The target was an FCD domain protein.

Target sequence: MLPLTRQDIHDIFWLQATIATELAATATDLITDAEIDELEHLNEELAAAVGSGDTEAIASAEFAFHRVFNQASGRIKLAFFLLHAARYMPALVYAADPDWGAAAVANHRQLISALRSRDKAAVLEHTTWQFTDGAERLIQKLERTGIWR

Starting antibody Fv, with heavy (HC) and light (LC) chains each numbered sequentially: VH: EVQLQESGPSLVKPSQTLSLTCSVTGDSIWFYPWSWIRKFPGNKLEYMGYIIIFDFTYYHPSLKSRISITRDTSKNQYYLQLNSVTTEDTATYYCARNQLKYWGQGTSVTVSS VL: DIVLTQSPATLSVTPGDSVSLSCRASQSIEILLHWYQQKSHESPRLLIKYASELLSGIPSRFSGSGSGTDFTLSINSVETEDFGMYFCQQDYSSDRTFGGGTKLEIK

This is the structural model for those sequences.
């Protein structure tokens, strides 16, 4: 068995944040209004799924949101590496946590607002938050289980 | 554990520049937003500003013309510079990491002649 | 510019009482509101994030509610260690404004 350590989780989220901020900086310049409208639609689907506790819909909407945003950069190789790194995230832990889902929906609205105004600094802030907040939440949940005695 | 510690002068004369350092241990300052907050006499808190990845900064509009927040990732430190201080800048200054779970202990700064 | 108005300014209670502290925003801030406690000679301590999410290690007698413009921090059965200042803070705009605070004091 190869359990993830606290350091492994920090490293994985560091890698995700590093790639994601590069994609986000480029996407701010290139993303179309139609793509921003699609992000808004997907975030409304996520909000509804969080409200109903539909874990499959939560996971699906979250994945689709990030795929649209990351692909808007046109940086295909970096987007593939980010997708690979994201496979270490236990999607069901995220989807089963309504507090995490509510915070994510709120952050996505801030990100969408920043994209509409082409405010690159705000885009980067809300992109990095997803990974730093996610790492802290995941570590906290794993500490509660006692897996790191 | 993430720990933050403010350092700098406790007394500054009017019209001078207040310069403070926040030293961070237990995590790199690269990704997180790093903030300066001050508490005035009378228990009012003001969010002065913060610095994020790639050195973008946000400043409170009332301070925008005289505040600078910078960082040195090689020293794992970030800095506050507040120009042209007056007695109204007398406060306890805190460094903190967003979402403000981690705070320094605070440093009291008095502006007087 | 988002203004947060906290009321009451001072709340005097006896240990064991249950209390509610109010924070009202000048515009909708969704759930992007955080609550802090500051005791004498201490740094602020984050109690609740995103209006209602209680931080690990904070006693369960604390709870938060609200969205949009009206927010409440509740303390069920106040204990002697709870006296001090309470601040709300919005995370909706980059200004990240604090409220004016509520002082919780012993009657």
């Amino acid at each position: 068995m190869l359990p993830l350590t606290r350091q492994d989780i920090h490293d994985i989220f560091w890698l995700q944040a590093t790639i994601a901020t590069e994609l986000a900086a480029t996407a701010t310049d290139l993303i179309t209004d139609a793509e921003i409208d699609e992000l808004e639609h997907l975030n409304e689907e996520l909000a509804a799924a969080v409200g109903s506790g539909d874990t499959e819909a939560i996971a699906s909407a979250e994945f689709a949101f990030h795929r649209v945003f990351n692909q808007a950069s046109g940086r295909i190789k970096l987007a593939f590496f980010l997708l690979h790194a994201a496979r270490y995230m236990p999607a069901l832990v995220y989807a089963a946590d309504p507090d995490w889902g509510a915070a994510a929906v709120a952050n996505h609205r801030q990100l969408i607002s920043a994209l509409r105004s082409r405010d690159k600094a705000a885009v980067l802030e809300h992109t990095t938050w997803q990974f730093t907040d996610g790492a802290e939440r995941l570590i906290q949940k794993l500490e509660r289980t006692g897996i790191w005695r | 554990e993430v720990q933050l510690q403010e350092s700098g002068p406790s007394l500054v004369k009017p019209s001078q520049t207040l310069s403070l350092t926040c030293s961070v241990t237990g995590d790199s300052i690269w990704f997180y937003p790093w903030s300066w907050i001050r508490k005035f006499p009378g228990n009012k808190l003001e969010y002065m500003g913060y610095i994020i990845i790639f050195d973008f900064t946000y400043y409170h509009p009332s301070l925008k013309s005289r505040i600078s927040i910078t960082r040195d990732t090689s020293k794992n430190q970030y800095y506050l510079q507040l120009n042209s201080v007056t007695t109204e800048d007398t406060a306890t200054y805190y460094c903190a990491r967003n979402q403000l779970k981690y705070w320094g202990q605070g440093t009291s700064v008095t502006v007087s002649s | 510019d988002i203004v947060l108005t906290q009321s009451p300014a001072t709340l005097s209670v006896t240990p064991g009482d249950s209390v509610s502290l109010s924070c009202r925003a000048s515009q909708s801030i969704e759930i992007l509101l955080h609550w802090y406690q500051q005791k004498s000679h201490e740094s602020p301590r984050l109690l609740i994030k995103y209006a209602s999410e209680l931080l690990s290690g904070i006693p369960s007698r604390f709870s938060g509610s609200g969205s949009g413009t009206d927010f409440t921090l509740s303390i069920n059965s106040v204990e002697t260690e709870d006296f001090g200042m309470y601040f709300c803070q919005q995370d909706y705009s980059s200004d990240r404004t604090f409220g004016g605070g509520t002082k919780l004091e012993i009657k």

Every structure here, and every gain, loss or tie, was computed rather than measured.

The first round tried HC I53->V, and this binder was predicted to outbind the starting design. In CDR-H2, the isoleucine had only grazed the target's T21, L124 and T128. The smaller valine settled against T21 and L124, while HC Y50, I52 and F54 picked up contacts of their own. Trimming one carbon may have let the whole loop sit closer. The variant became the parent sequence, the base for further replacements.

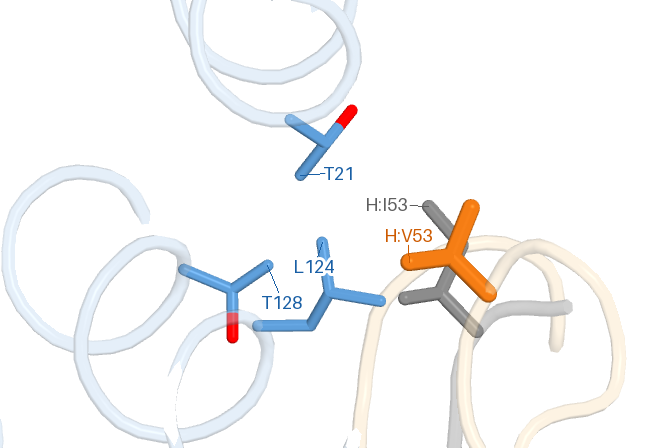
HC I53->V, with the old side chain in gray, the new one in orange, and target T21, L124 and T128 in blue. Only one of the repeated predictions is pictured each time, with dashes for its possible hydrogen bonds; some don't hold up in repeat predictions, and the text doesn't count them.

With HC I52->V, HC F56->Y and LC R96->K together, the binder's modelled hold on the target tightened. HC V52 stayed against target L124 but let go of E125. HC Y56 kept the phenylalanine's packing on target K120, A121 and L124 and added a hydrogen bond to K120. In CDR-L3, lysine preserved the salt bridge to target E125. The new bond plausibly helped, though no single replacement could be credited. All three were carried forward.

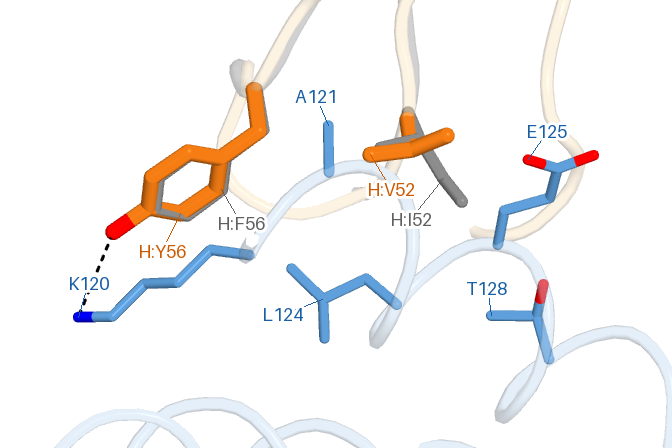
HC F56->Y and HC I52->V beside target K120, A121, L124 and E125.

The HC Y56->W variant's predicted binding fell short of the parent sequence's. Tryptophan covered the same three target residues but made no hydrogen bond to K120, suggesting that a bigger ring was no substitute for the hydroxyl. Tyrosine stayed.

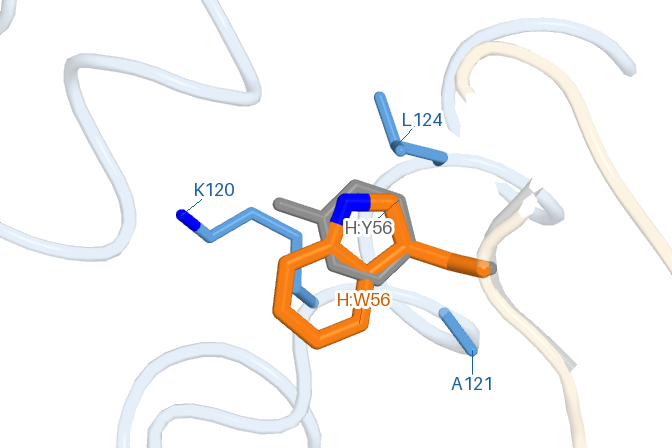
HC Y56->W with target K120, A121 and L124.

Next came LC E30->Q, I31->L and E53->Y, which the model suggested left affinity lower than before. In CDR-L1, glutamine gave up the salt bridge to target R109, and leucine kept target A102 but lost A106. In CDR-L2, tyrosine traded the salt bridge to target R137 for a hydrogen bond to Q140. Depriving two arginines of their acidic partners was a likely cost, and the set was dropped.

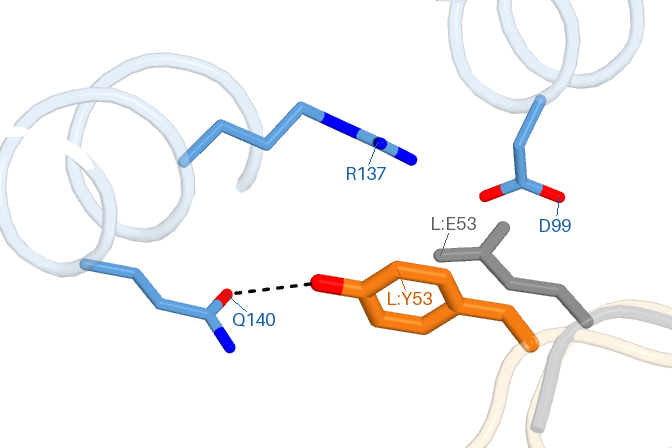
LC E53->Y among target D99, R137 and Q140.

The following round modelled LC E53->H with LC K96->R, and the pair appeared to impair binding. Histidine turned a like-charge encounter with target D99 into a hydrogen bond, but sacrificed the bridge to R137. Arginine kept the bridge to target E125, while LC I31 slipped off target A106. The R137 pairing may have been worth more than relief from repulsion, although it was never tested alone. Neither replacement was kept.

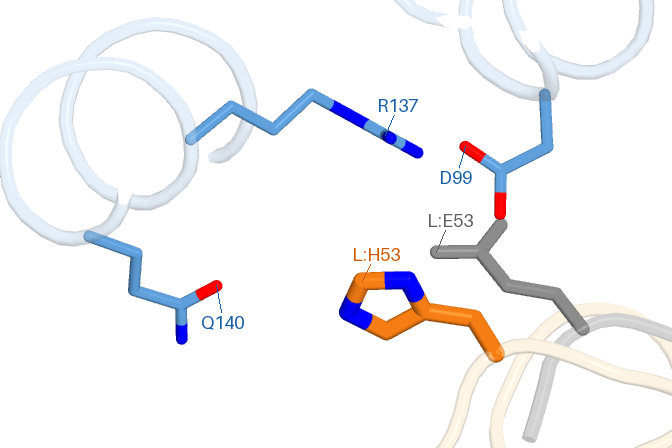
LC E53->H near target D99, R137 and Q140.

A binder carrying HC F31->Q, V52->L and Y56->W was predicted to underperform the parent sequence by a wide margin. In CDR-H1, glutamine exchanged packing on target A17 for packing and a backbone hydrogen bond at W14. Leucine moved from target L124 to A121 and E125, and tryptophan again lacked the K120 bond. HC P33, Y50 and F54 each lost a contact too, hinting that extra bulk had unseated this patch. All three were discarded.

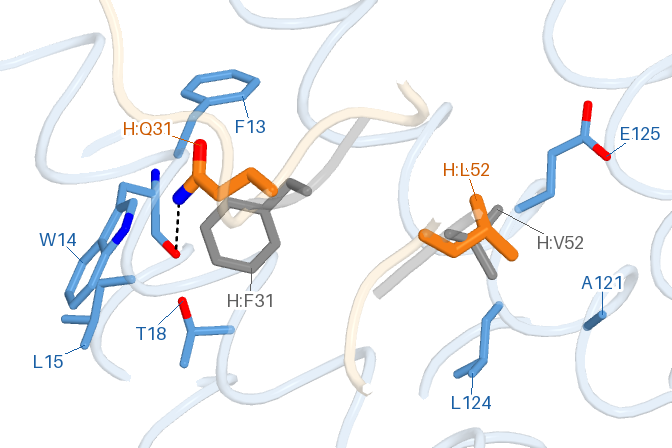
HC F31->Q and HC V52->L with target W14, T18, A121, L124 and E125.

With HC Y56->M, the computed grip loosened, so the parent sequence stood. Methionine still reached target K120, A121 and L124, but the hydrogen bond to K120 disappeared, as did HC Y50's packing on A121. A flexible chain seemed a poorer fit here than a rigid ring with a polar tip.

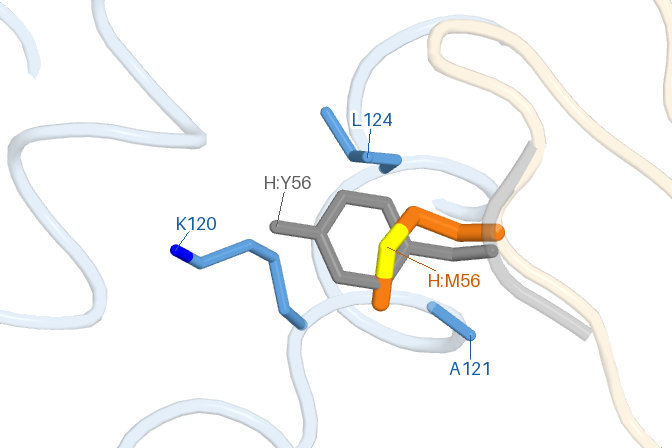
HC Y56->M against target K120, A121 and L124.

The variant with LC S93->F and S94->W trailed far behind the parent sequence in predicted binding and was set aside. Of these CDR-L3 serines, only LC S94 had even brushed the target, at A122 and E125. Neither aromatic found a steady partner, and a salt bridge from HC K101 to target E136 vanished. The rings may have shifted the docking, but local contacts did not explain so large a drop.

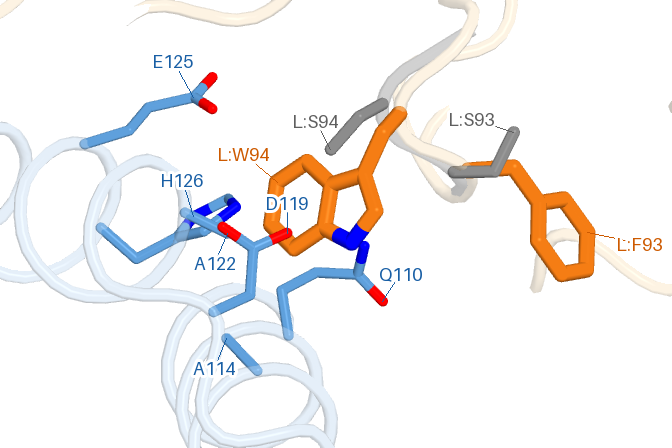
LC S93->F and LC S94->W near target Q110, A122, E125 and H126.

For HC F54->Y with HC Y102->F, the model put affinity about where it had been. HC Y54 retained packing on target T21, A25 and L124 and hydrogen-bonded to E22 instead of packing on it. In CDR-H3, phenylalanine lost a faint contact with target E136. Both changes may have been minor, or they may have cancelled. Neither was adopted.

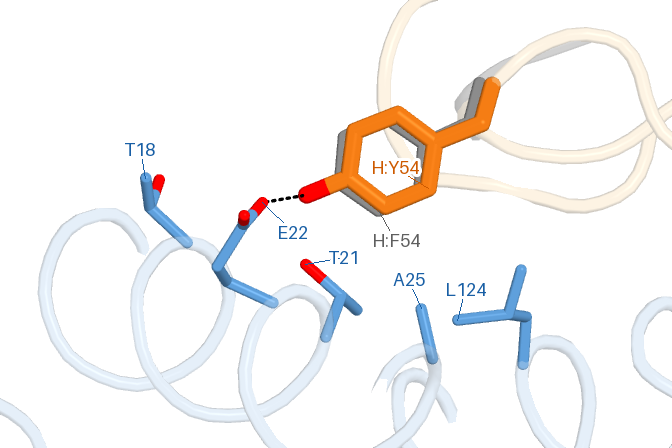
HC F54->Y beside target T21, E22, A25 and L124.

Modelled together, HC Y50->S and V52->I appeared to impair binding severely. The tyrosine had lain against target A121 and E125 and hydrogen-bonded to E125, whereas the short serine made no lasting contact. Isoleucine touched both residues as well as L124, yet HC P33, V53 and F54 all lost packing. Removing the tyrosine was the likelier culprit, since isoleucine had been present in earlier parents. The parent sequence was retained.

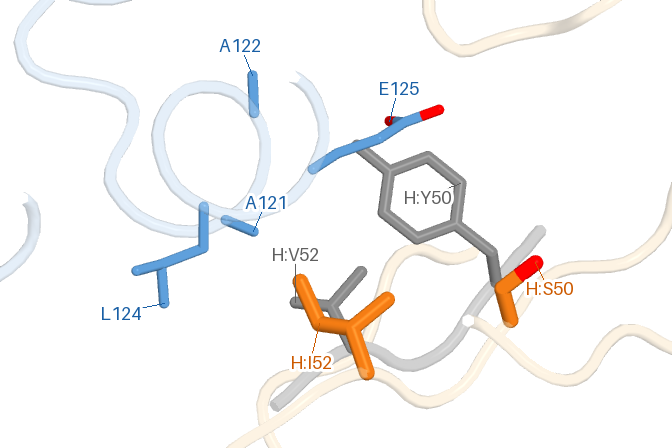
HC Y50->S and HC V52->I with target A121, A122, L124 and E125.

The binder with LC I31->L and L32->V was expected to roughly match the parent sequence. Both CDR-L1 positions lost target A106 while keeping A102 and Q110, respectively, and LC D91 gained a backbone hydrogen bond to Q110. This patch apparently tolerated some reshuffling of aliphatic side chains, but the pair was not carried forward.

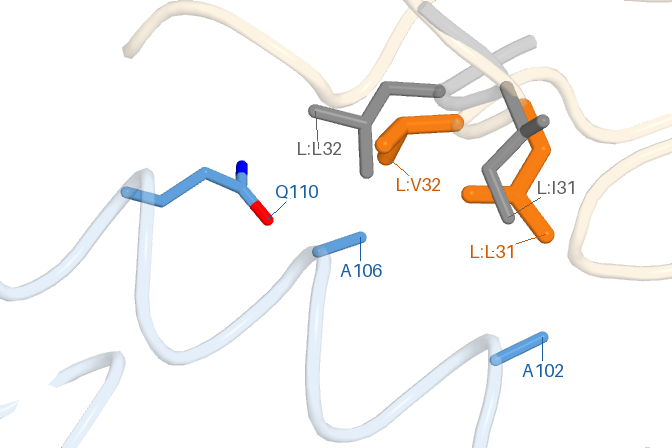
LC I31->L and LC L32->V along target A102, A106 and Q110.

With HC V53->W, the predicted hold loosened sharply. Valine had spanned target T21 and L124, while tryptophan lay along A17, T18 and T21 and abandoned L124. The bridge from HC K101 to target E136 also broke. Valine had now beaten both isoleucine and tryptophan, pointing to limited room here, and it remained.

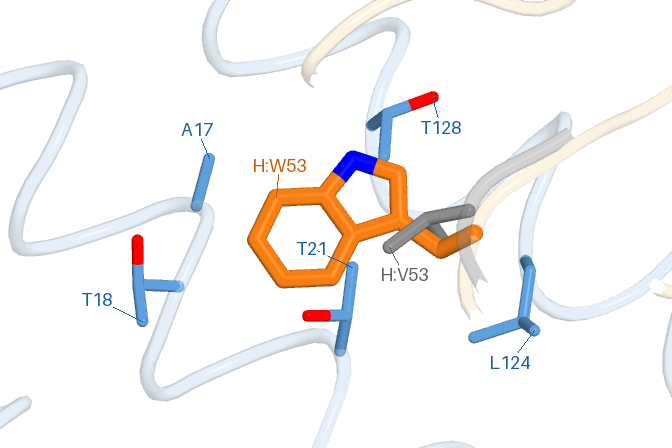
HC V53->W with target A17, T18, T21 and L124.

The LC Y92->F variant's computed binding ran about level with the parent sequence's. The CDR-L3 tyrosine had only skimmed target Q110. With phenylalanine, a backbone hydrogen bond formed there, but HC Y56 lost its bond to target K120 and HC K101 its bridge to E136. Neither lost contact therefore seemed decisive alone. The replacement was not kept.

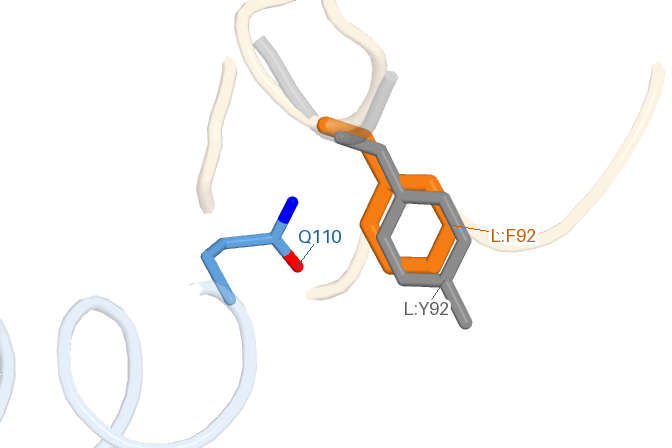
LC Y92->F next to target Q110.

Pairing HC Y32->N with LC Y92->N, the model suggested, left affinity higher than before. In CDR-H1, asparagine preserved the packing on target T132 and added a hydrogen bond, a natural match between an amide and a threonine. LC N92 remained in only glancing contact with target Q110, but neighbouring LC D91 gained a backbone hydrogen bond to it. Either site could have contributed, and both replacements entered the parent sequence.

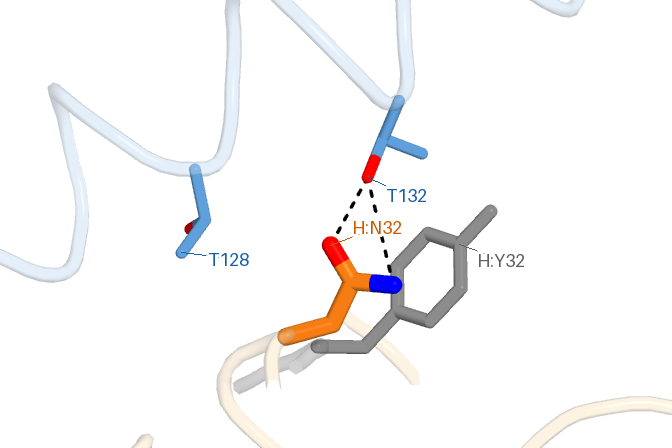
HC Y32->N beside target T128 and T132.

LC S52->K was then modelled, and it appeared to leave binding essentially unaffected. The CDR-L2 serine had no stable contact, while lysine formed a salt bridge with target D99. The cost of pulling two charges away from water may have offset their attraction. Serine stayed.

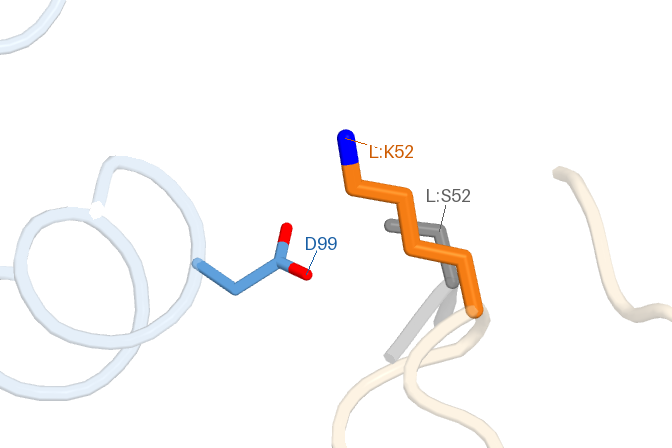
LC S52->K with target D99.

The best design overall combined HC Y32->N, I52->V, I53->V and F56->Y with LC Y92->N and R96->K. It was predicted to bind far better than the start, with a confidently modelled interface.

Final sequence: VH: EVQLQESGPSLVKPSQTLSLTCSVTGDSIWFNPWSWIRKFPGNKLEYMGYIVVFDYTYYHPSLKSRISITRDTSKNQYYLQLNSVTTEDTATYYCARNQLKYWGQGTSVTVSS VL: DIVLTQSPATLSVTPGDSVSLSCRASQSIEILLHWYQQKSHESPRLLIKYASELLSGIPSRFSGSGSGTDFTLSINSVETEDFGMYFCQQDNSSDKTFGGGTKLEIK

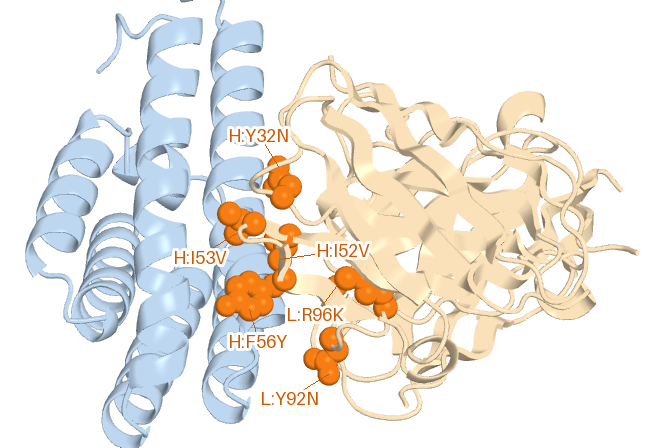
The whole final complex, with the target in pale blue, the binder in pale orange and side chains that differ from the start as orange spheres.

Against this target, the predictions favored a closely fitted CDR-H2 on the helical surface around T21, A121, L124 and E125. That meant small valines at HC 52 and 53, an aromatic ring at HC 54, and tyrosines at HC 50 and 56, although the latter's hydrogen bond to target K120 was absent from the final model. In CDR-H1, the preferred design laid HC F31 on target W14, A17 and T18 and offered T132 a small amide at HC 32.

Around that core, the favored designs matched charges: LC E30 and E53 with target R109 and R137, LC K49 with D133, a basic residue at LC 96 with E125, and HC R97 with E136. Aliphatic residues at LC 31 and 32 covered target A102, A106 and Q110, while LC Y50 and HC Q99, never varied, engaged W129.

The predictions argued against tryptophan at HC 53 or 56 and methionine at HC 56. They also disfavored combinations that shrank HC Y50, removed the LC glutamates or put large aromatics at LC 93 and 94. An added hydrogen bond or salt bridge did not guarantee a gain, and the predicted improvements came where the existing packing and charge pairs largely survived.